Fitting a helical minibinder to a Selenomonas regulator

How do you grip a surface on which oily and charged side chains sit side by side? Covering leucines, valines and aromatic rings generally pays, but covering a lysine or a glutamate costs it water, and something has to make up the loss. That is the problem posed by our target, a helix-turn-helix transcriptional regulator from Selenomonas, possibly shown here as just one domain.

The target sequence: MTINSRIRSIRKDLRISQKDFGAKIGLGQGAVSFMEQNGNTVIEQNIRLICETFGINEAWLRTGEGEREAVSAASDPFLPLRQKHQLSFIEEQVLRIYFKLDETARASVCQYVQTVAEAIAEPPPAEEPPRAAEKRVSDAERAEMHRLLDEEIDAEEKARSVSKDGSIAKRA

The starting minibinder, 67 residues long: SPSLEELIDAFIDAMRLALRALRRAARGGEPIPEVREKVLRVAASLRRLSRFQEREEREEERRRRRR

Predicted starting complex, target first:
């Protein structure tokens, strides 16, 4: 197949007119008709526009080799999230590994997390303590210690987010 | 139905909230029912991602068989 036939196949698979195809890449119907004719030159700018606009692998468009769909923002779900700085490298790797698991393995991961959640329960009611039971660290003292620890952790996170620009993750 | 990007975003948000809650709970600073709910949200988001992936795998298999 020629580059011209591959361009036509993209448009036919989208089930749109030459006019509508051209409108998406800033060209008129006549330019699209010209590009779809075997033997006609397709300029470099138009090759890039087609690939970027329709998510087409440039090597495939030029030569017919490889996958038709590009590994691009349109086909890679992680790229937009990385570009917005909403996804760390580690978080992305966790997801990529999860998607490489088969259905049974993914179900096992889900079940593990579910089991952890179910194990996070209120402790059973304490047996009635002996009367005059001696005080351990009071609830107030324990709460104060945890409050101080929380303040220290929040300060560390704030220091890190200042260097990273701590955008709110849920802007949508 | 939600896009894969939306499902990923929901999972990452749920994971971050659950991790923060678990750290606070270790110090006694987070109510246990709220920690459990946040961890359950992680499990639910993982399940939604798996269902999305299963649908994509079935759709790809159907296209392959019909060729």
């Amino acid at each position: 197949m020629t580059i011209n036939s591959r361009i036509r196949s993209i448009r036919k698979d989208l089930r749109i007119s030459q006019k509508d195809f051209g409108a998406k890449i800033g060209l008129g119907q006549g330019a699209v008709s010209f590009m779809e004719q075997n033997g006609n030159t397709v300029i470099e700018q138009n090759i890039r526009l087609i690939c970027e606009t329709f998510g087409i692998n440039e090597a495939w468009l030029r030569t017919g080799e490889g996958e038709r769909e590009a590994v691009s923002a349109a086909s890679d779900p992680f790229l937009p999230l990385r570009q917005k700085h909403q996804l760390s490298f580690i978080e992305e790797q966790v997801l990529r590994i999860y998607f490489k698991l088969d259905e049974t393995a993914r179900a096992s991961v889900c079940q593990y997390v579910q089991t952890v959640a179910e194990a996070i329960a209120e402790p059973p009611p304490a047996e009635e303590p002996p009367r005059a039971a001696e005080k351990r660290v009071s609830d107030a003292e324990r709460a104060e210690m945890h409050r101080l620890l929380d303040e220290e952790i929040d300060a560390e996170e704030k220091a890190r987010s200042v260097s990273k620009d701590g955008s709110i993750a849920k802007r949508a | 139905s939600p896009s894969l990007e939306e499902l990923i975003d929901a999972f990452i948000d749920a994971m971050r909230l659950a991790l923060r809650a678990l750290r606070r709970a270790a110090r006694g600073g987070e109510p246990i029912p709220e920690v459990r709910e946040k961890v359950l949200r992680v499990a639910a988001s993982l399940r939604r991602l798996s269902r999305f992936q299963e649908r994509e795998e079935r759709e790809e298999e159907r296209r392959r068989r019909r060729r």

Nothing here is measured at the bench; all structures and binding effects are computational predictions.

The binder presents two helices. On the first, I8, F11 and I12 gather around target L95, while E5 and R16 form salt bridges with target K84 and E91. The second runs from target I120 and A117, past V113, Y98 and F99, to E103 and R106. A script picks the swaps, which are always in the binder, and we compare each variant with the template, the best design so far.

We begin with D13Q+R47Y+S50Q+E57Y. As long as these swaps are included, the binder is predicted to fall far short of the template. In the template, R47 rests on target C110, S50 hydrogen bonds to target R106, and E57 pairs with that same arginine. Disturbing both partners of R106 could be costly, but the variant has no reliable placement, so its new contacts are unknown.

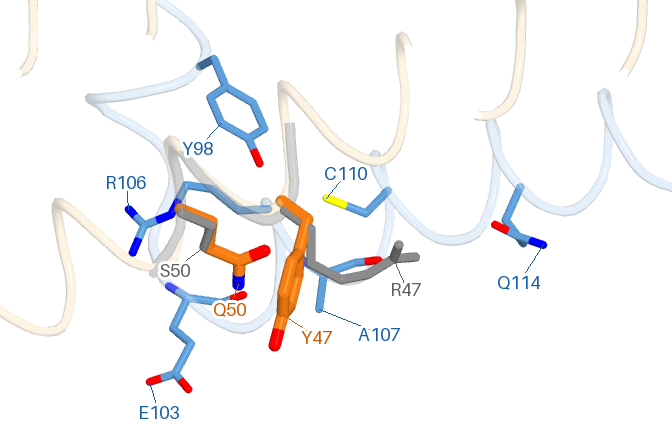
R47Y and S50Q overlaid on the earlier pose near target Y98, R106 and C110, with old side chains gray, new ones orange and target residues blue. Each close-up shows one of several predicted models, with close polar atoms joined by dashes; the description keeps to bonds found in a majority of the models.

For predicted binding, V39L+E54D is detrimental. The longer side chain at 39 keeps target A117 but trades I120 for V113, and the binder shifts. D54 gains a salt bridge to target R106, yet remains a negative charge beside target E103. Either swap could be responsible; a new salt bridge evidently does not guarantee a better design.

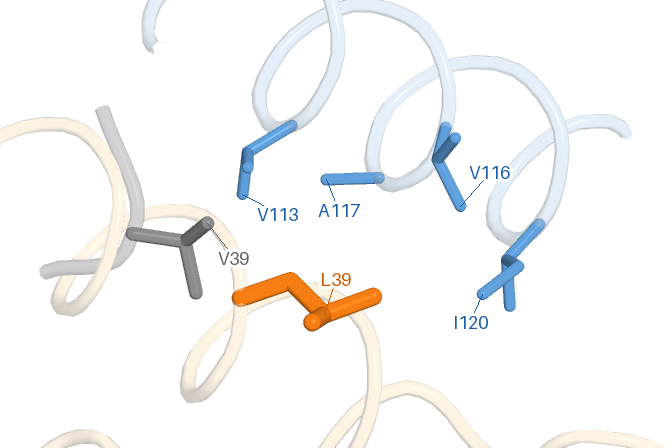
V39L beside target V113, V116, A117 and I120.

The binder with E5V+D9Q+V35W+R36W is expected to underperform the template badly. Valine cannot replace the salt bridge from E5 to target K84, and tryptophans arrive where V35 and R36 lie against target I120 and A117. Crowding is plausible, though no dependable complex emerges to show it.

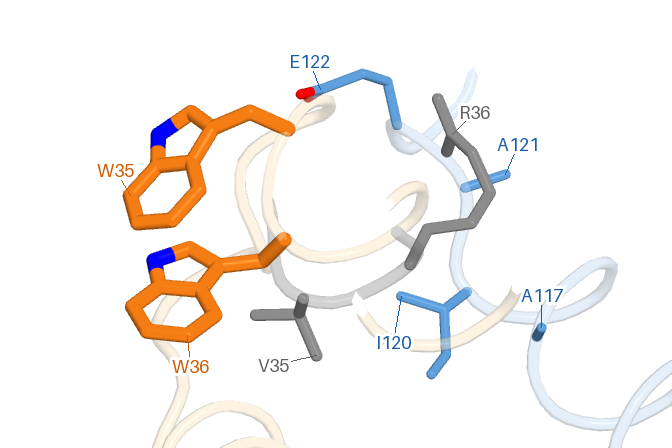
V35W and R36W overlaid on the earlier pose near target A117, I120, A121 and E122.

With I8T+A43M+R47K+Q53E, predicted binding heads steeply downward. I8 normally nestles among target F78, L81 and L95, an oily setting that should suit threonine's hydroxyl poorly. Methionine also needs more room than A43 takes against target V113 and Q114. With the pose uncertain, these remain suspicions.

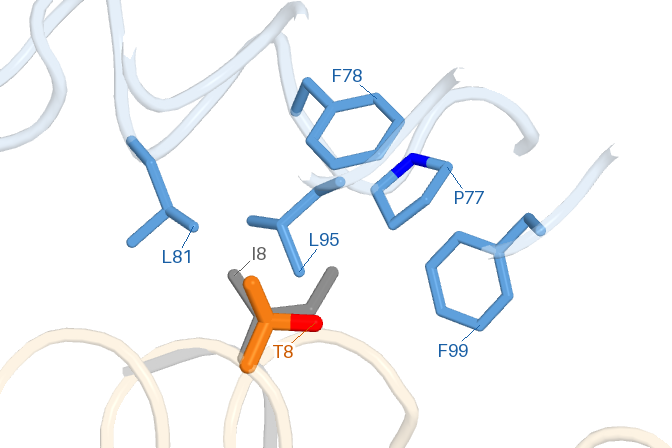
I8T overlaid on the earlier pose among target P77, F78, L81, L95 and F99.

As long as it carries I8M+R24E, the binder should underperform the template, according to the prediction. Methionine keeps target F78 and L81 and reaches P77 and F99, but leaves L95. E24 gives up a glancing contact with target D150. Elsewhere, binder I12 gains target H85 and binder E5 stops packing on target L81. Perhaps isoleucine's branched shape fits better, although the swaps are not separated.

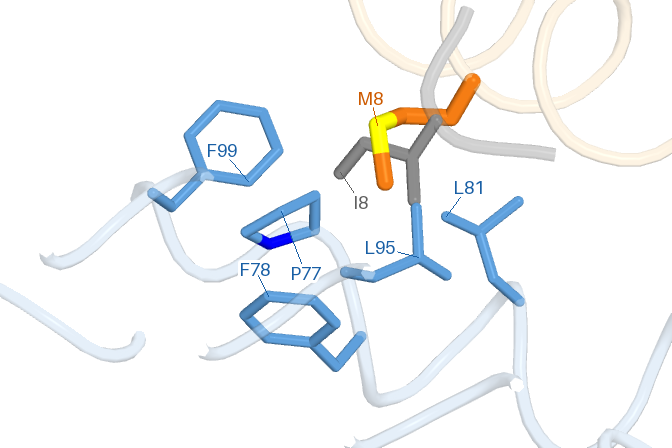
I8M among target P77, F78, L81, L95 and F99.

Next comes R16S+A43H, which is detrimental to modelled binding. Serine is too short to reach target E91, so that salt bridge disappears. Histidine keeps target V113 and Q114 and adds C110, but the binder moves and its I12 loses target L87. I infer that the extra contact does not repay these losses.

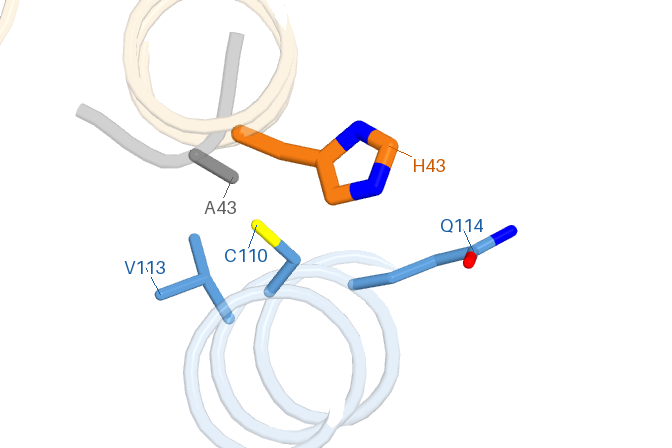
A43H against target C110, V113 and Q114.

The binder with D9E+L49F trails the template by a wide predicted margin. D9 has no lasting target contact at this stage, whereas L49 lies against target F99. Pairing aromatic rings sounds attractive, but the larger ring may not fit where leucine does. The modelled arrangement is too uncertain to tell.

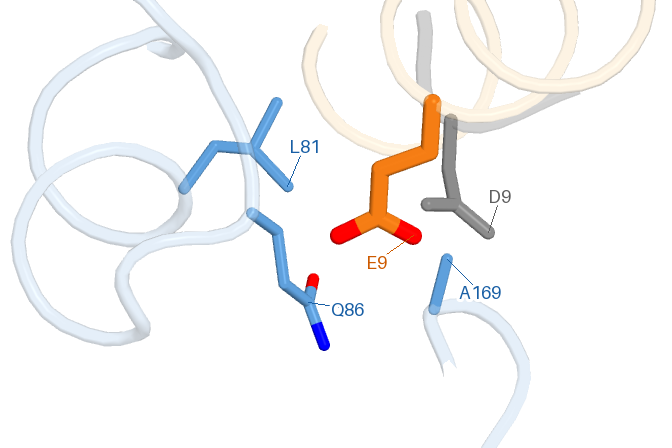
D9E overlaid on the earlier pose near target L81, Q86 and A169.

For F11L+D13P+S50A+E54A, the predicted direction is sharply down. Leucine offers target L95 less surface than F11 does, and alanine at 50 cannot make the side-chain hydrogen bond to target R106. Proline can strain a helix, while E54A removes a charge that target E103 should repel. No trustworthy pose helps us untangle these effects.

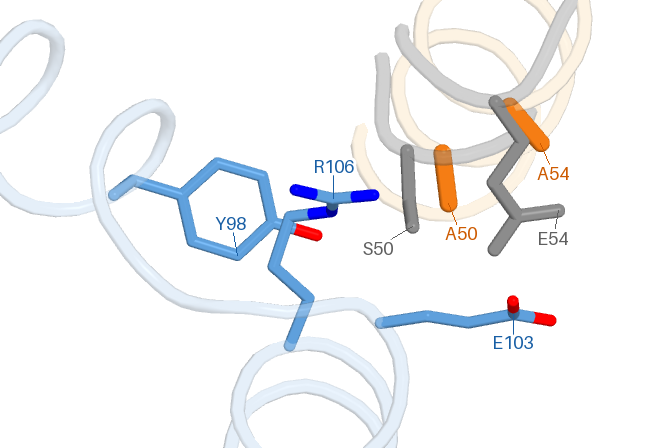
S50A and E54A overlaid on the earlier pose near target Y98, E103 and R106.

With R27H+R36M included, the binder is predicted to do far worse than the template, and it finds no well-defined position on the target. R27 has no regular partner there, and R36 packs on target A117, something methionine might also manage. Both swaps remove positive charge, but the contacts do not explain so large a drop.

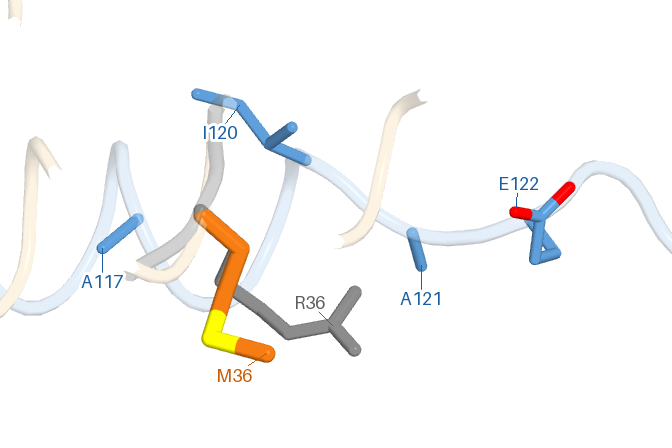
R36M overlaid on the earlier pose near target A117, I120, A121 and E122.

For computed binding, D9K+I12H+D13Y+G28S is strongly detrimental. Of the residues replaced, only I12 holds steady contact, with target L87, E91 and L95. Histidine changes its shape and polarity, while the other swaps alter charge and a loop glycine. Without a credible complex, we cannot single out a cause.

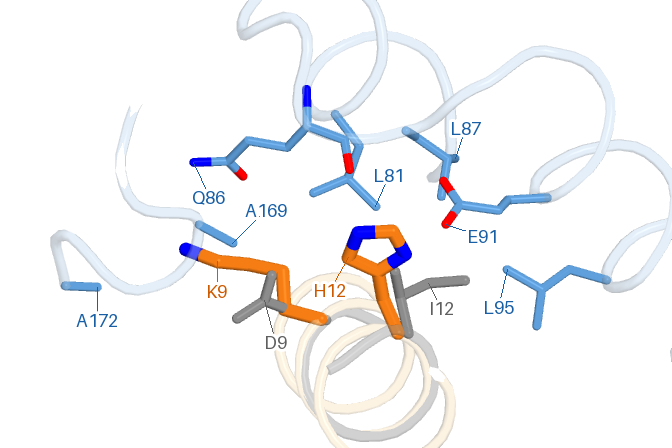
I12H and D9K overlaid on the earlier pose near target L81, Q86, L87, E91 and L95.

The binder with E5K+V35A+E54Q+E57Q is expected to lag far behind the template. Its placement is unresolved, but chemistry suggests reasons. Lysine at 5 would face target K84 with the same charge, glutamine at 57 cannot form a salt bridge with target R106, and alanine at 35 offers less to target I120.

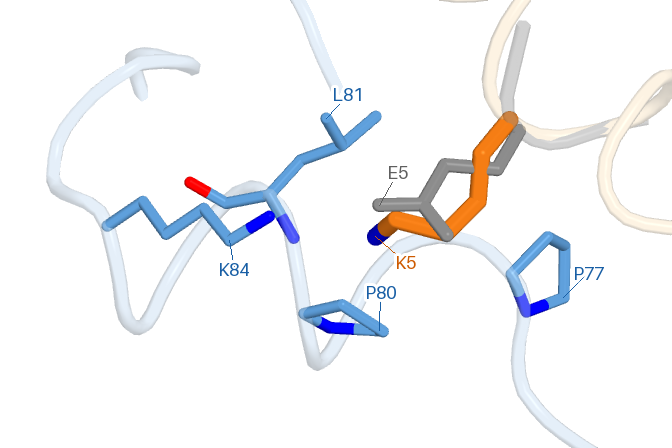
E5K overlaid on the earlier pose near target P77, P80, L81 and K84.

With I12E+E54S, predicted binding moves upward, and this variant becomes the template. S54 hydrogen bonds to target R106 and removes the negative charge beside target E103. E12 looks less comfortable, giving up its packing and sitting near the like-charged target E91. As the pose shifts, binder I8 loses target F78 and L81, and R16 loses its salt bridge; binder L4 gains target F78, and R23 gains target L149 and D150. I suspect serine provides the benefit, but this pair alone cannot establish that.

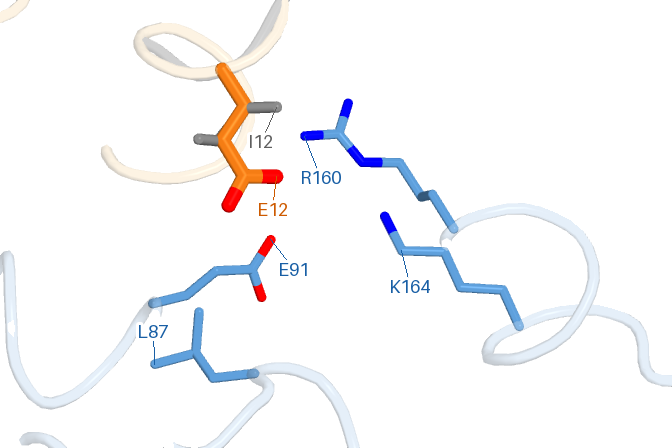
I12E, with the old binder overlaid on the new pose, near target L87, E91, R160 and K164.

As long as I8T+R36K is present, the binder is predicted to sit far below this new template, with no reliable pose. Here I8 packs on target L87 and L95, and R36 touches target A117 and hydrogen bonds to the backbone of I120. Lysine might lose that bond. Still, threonine at 8 has now appeared in two large declines, consistent with a need for a nonpolar side chain.

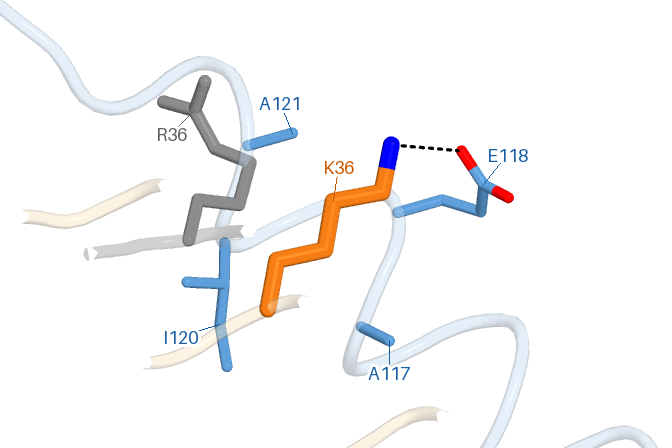
R36K beside target A117, E118, I120 and A121.

For predicted binding, L46Y+E57Y is severely detrimental. L46 packs on target Y98 and hydrogen bonds to it through the backbone, and a bulky ring could upset that close approach. Tyrosine at 57 again removes the charge paired with target R106. Both explanations are inferences, since the docking is uncertain.

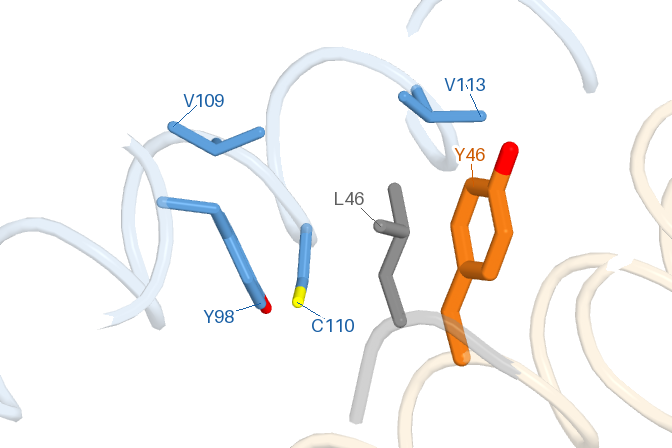
L46Y overlaid on the earlier pose near target Y98, V109, C110 and V113.

The binder with E12I+D13P+I32L+R36K is predicted to outbind the template, and takes its place. Restoring isoleucine at 12 removes the like charge near target E91 and brings packing on H85 and L87. L32 keeps target I120 and exchanges A121 and E122 for P123. K36 lies along target A117 and I120, without arginine's backbone bond.

P13 has no steady target contact, but in the shifted pose binder D9 now forms a salt bridge with target K84 and a hydrogen bond with H85. Binder I8 trades target L87 for L81, while L4 loses target F78 and R23 loses target D150. No single swap earns the credit. Notice, though, that D13P and R36K each appeared in a much poorer variant earlier: a group's result is not a verdict on every member.

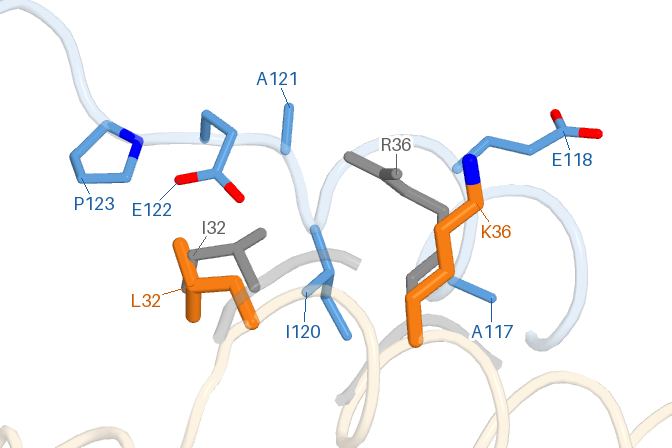
R36K and I32L near target A117, I120, A121, E122 and P123.

For I12K+V39A+L40V+A43K, the computed trend is steeply downward. Lysines replace I12, against target H85 and L87, and A43, against target V113 and Q114. Meanwhile V39 and L40, which cover target A117, both shrink. Adding charge while removing oily surface probably weakens both helices' hold, though no convincing pose is available.

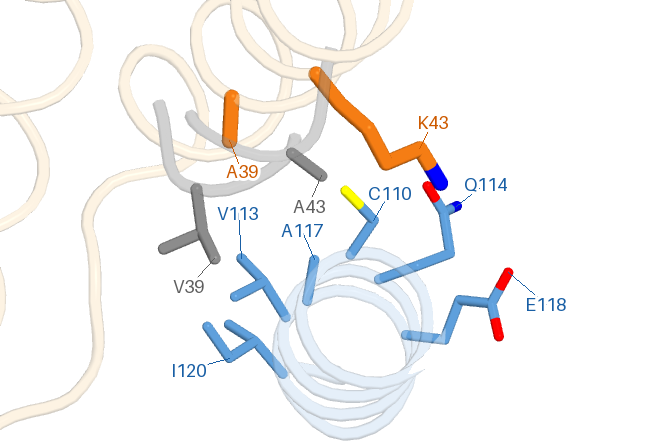
A43K and V39A overlaid on the earlier pose near target V113, Q114, A117 and I120.

With R16L+L49I in place, the binder is expected to fall well below the template, and its position becomes doubtful. R16 by now pairs with target E91 and hydrogen bonds to the backbone of H85 and Q86; leucine's side chain can do neither. That fits the earlier decline involving R16S, although isoleucine at 49 may also meet target F99 awkwardly.

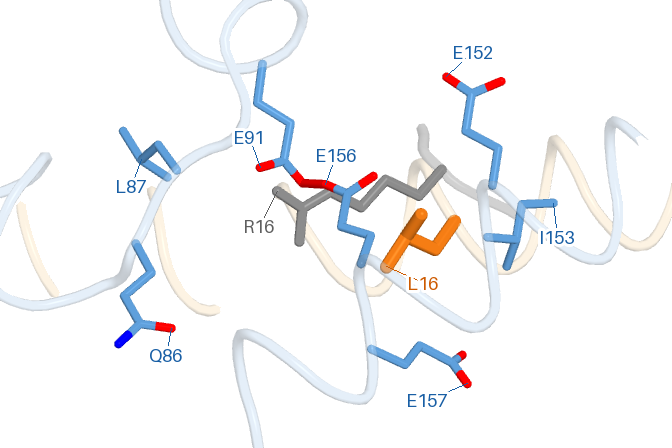
R16L near target Q86, L87 and E91.

For modelled binding, D9T+R24E+P33A+R47Y is highly detrimental. R24 and P33 have little or no target contact. But threonine cannot keep the salt bridge from D9 to target K84, and tyrosine replaces an R47 that rests on target C110 and hydrogen bonds to Q114. Those are the likelier costs, with no dependable pose to confirm them.

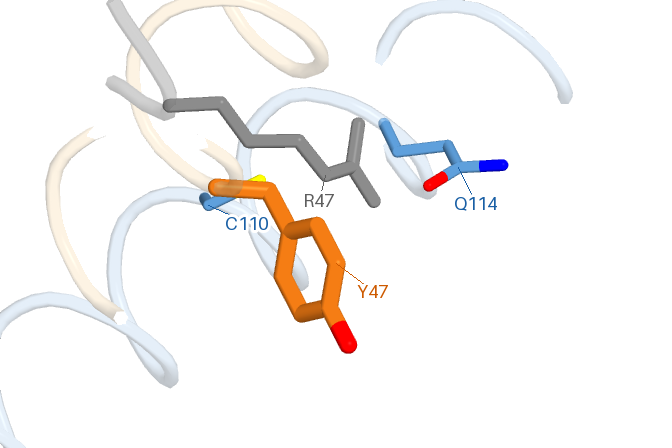
R47Y beside target C110 and Q114.

The best design overall is therefore the one made by E12I+D13P+I32L+R36K. Position 12 has come full circle, so it differs from the start by D13P+I32L+R36K+E54S. It is predicted to bind far better than the start, with a confidently modelled interface.

Its sequence: SPSLEELIDAFIPAMRLALRALRRAARGGEPLPEVKEKVLRVAASLRRLSRFQSREEREEERRRRRR

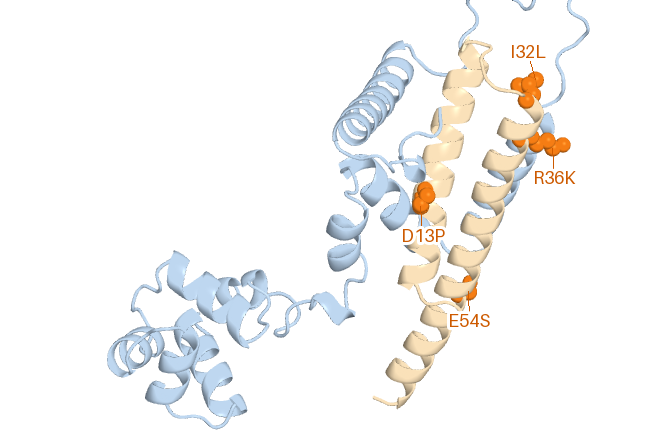
The whole final complex, with the target pale blue, the binder pale orange and side chains that differ from the start as orange spheres.

So what does this target want? On the binder's first helix, the predictions favor nonpolar side chains at L4, I8, F11 and I12, covering target P77, L81, L87 and L95. Around them go complementary charges: E5 and D9 for target K84, and R16 for target E91.

On the second helix, they favor modest aliphatic side chains: L32, V35, V39 and L40 over target I120 and A117, with K36 alongside; V42 and a small A43 against target V113; and L46 and L49 against target Y98 and F99. Polar residues finish the job, with R47 reaching target Q114, and S50, Q53, S54 and E57 surrounding target R106. The small, neutral S54 also hydrogen bonds to target E103.

The predictions argue against bulky rings along that second helix, threonine at 8, like charges facing each other, and stripping away the partners of target K84, E91 and R106. Because the swaps always came in groups, these are inferred preferences of the modelled interface as a whole.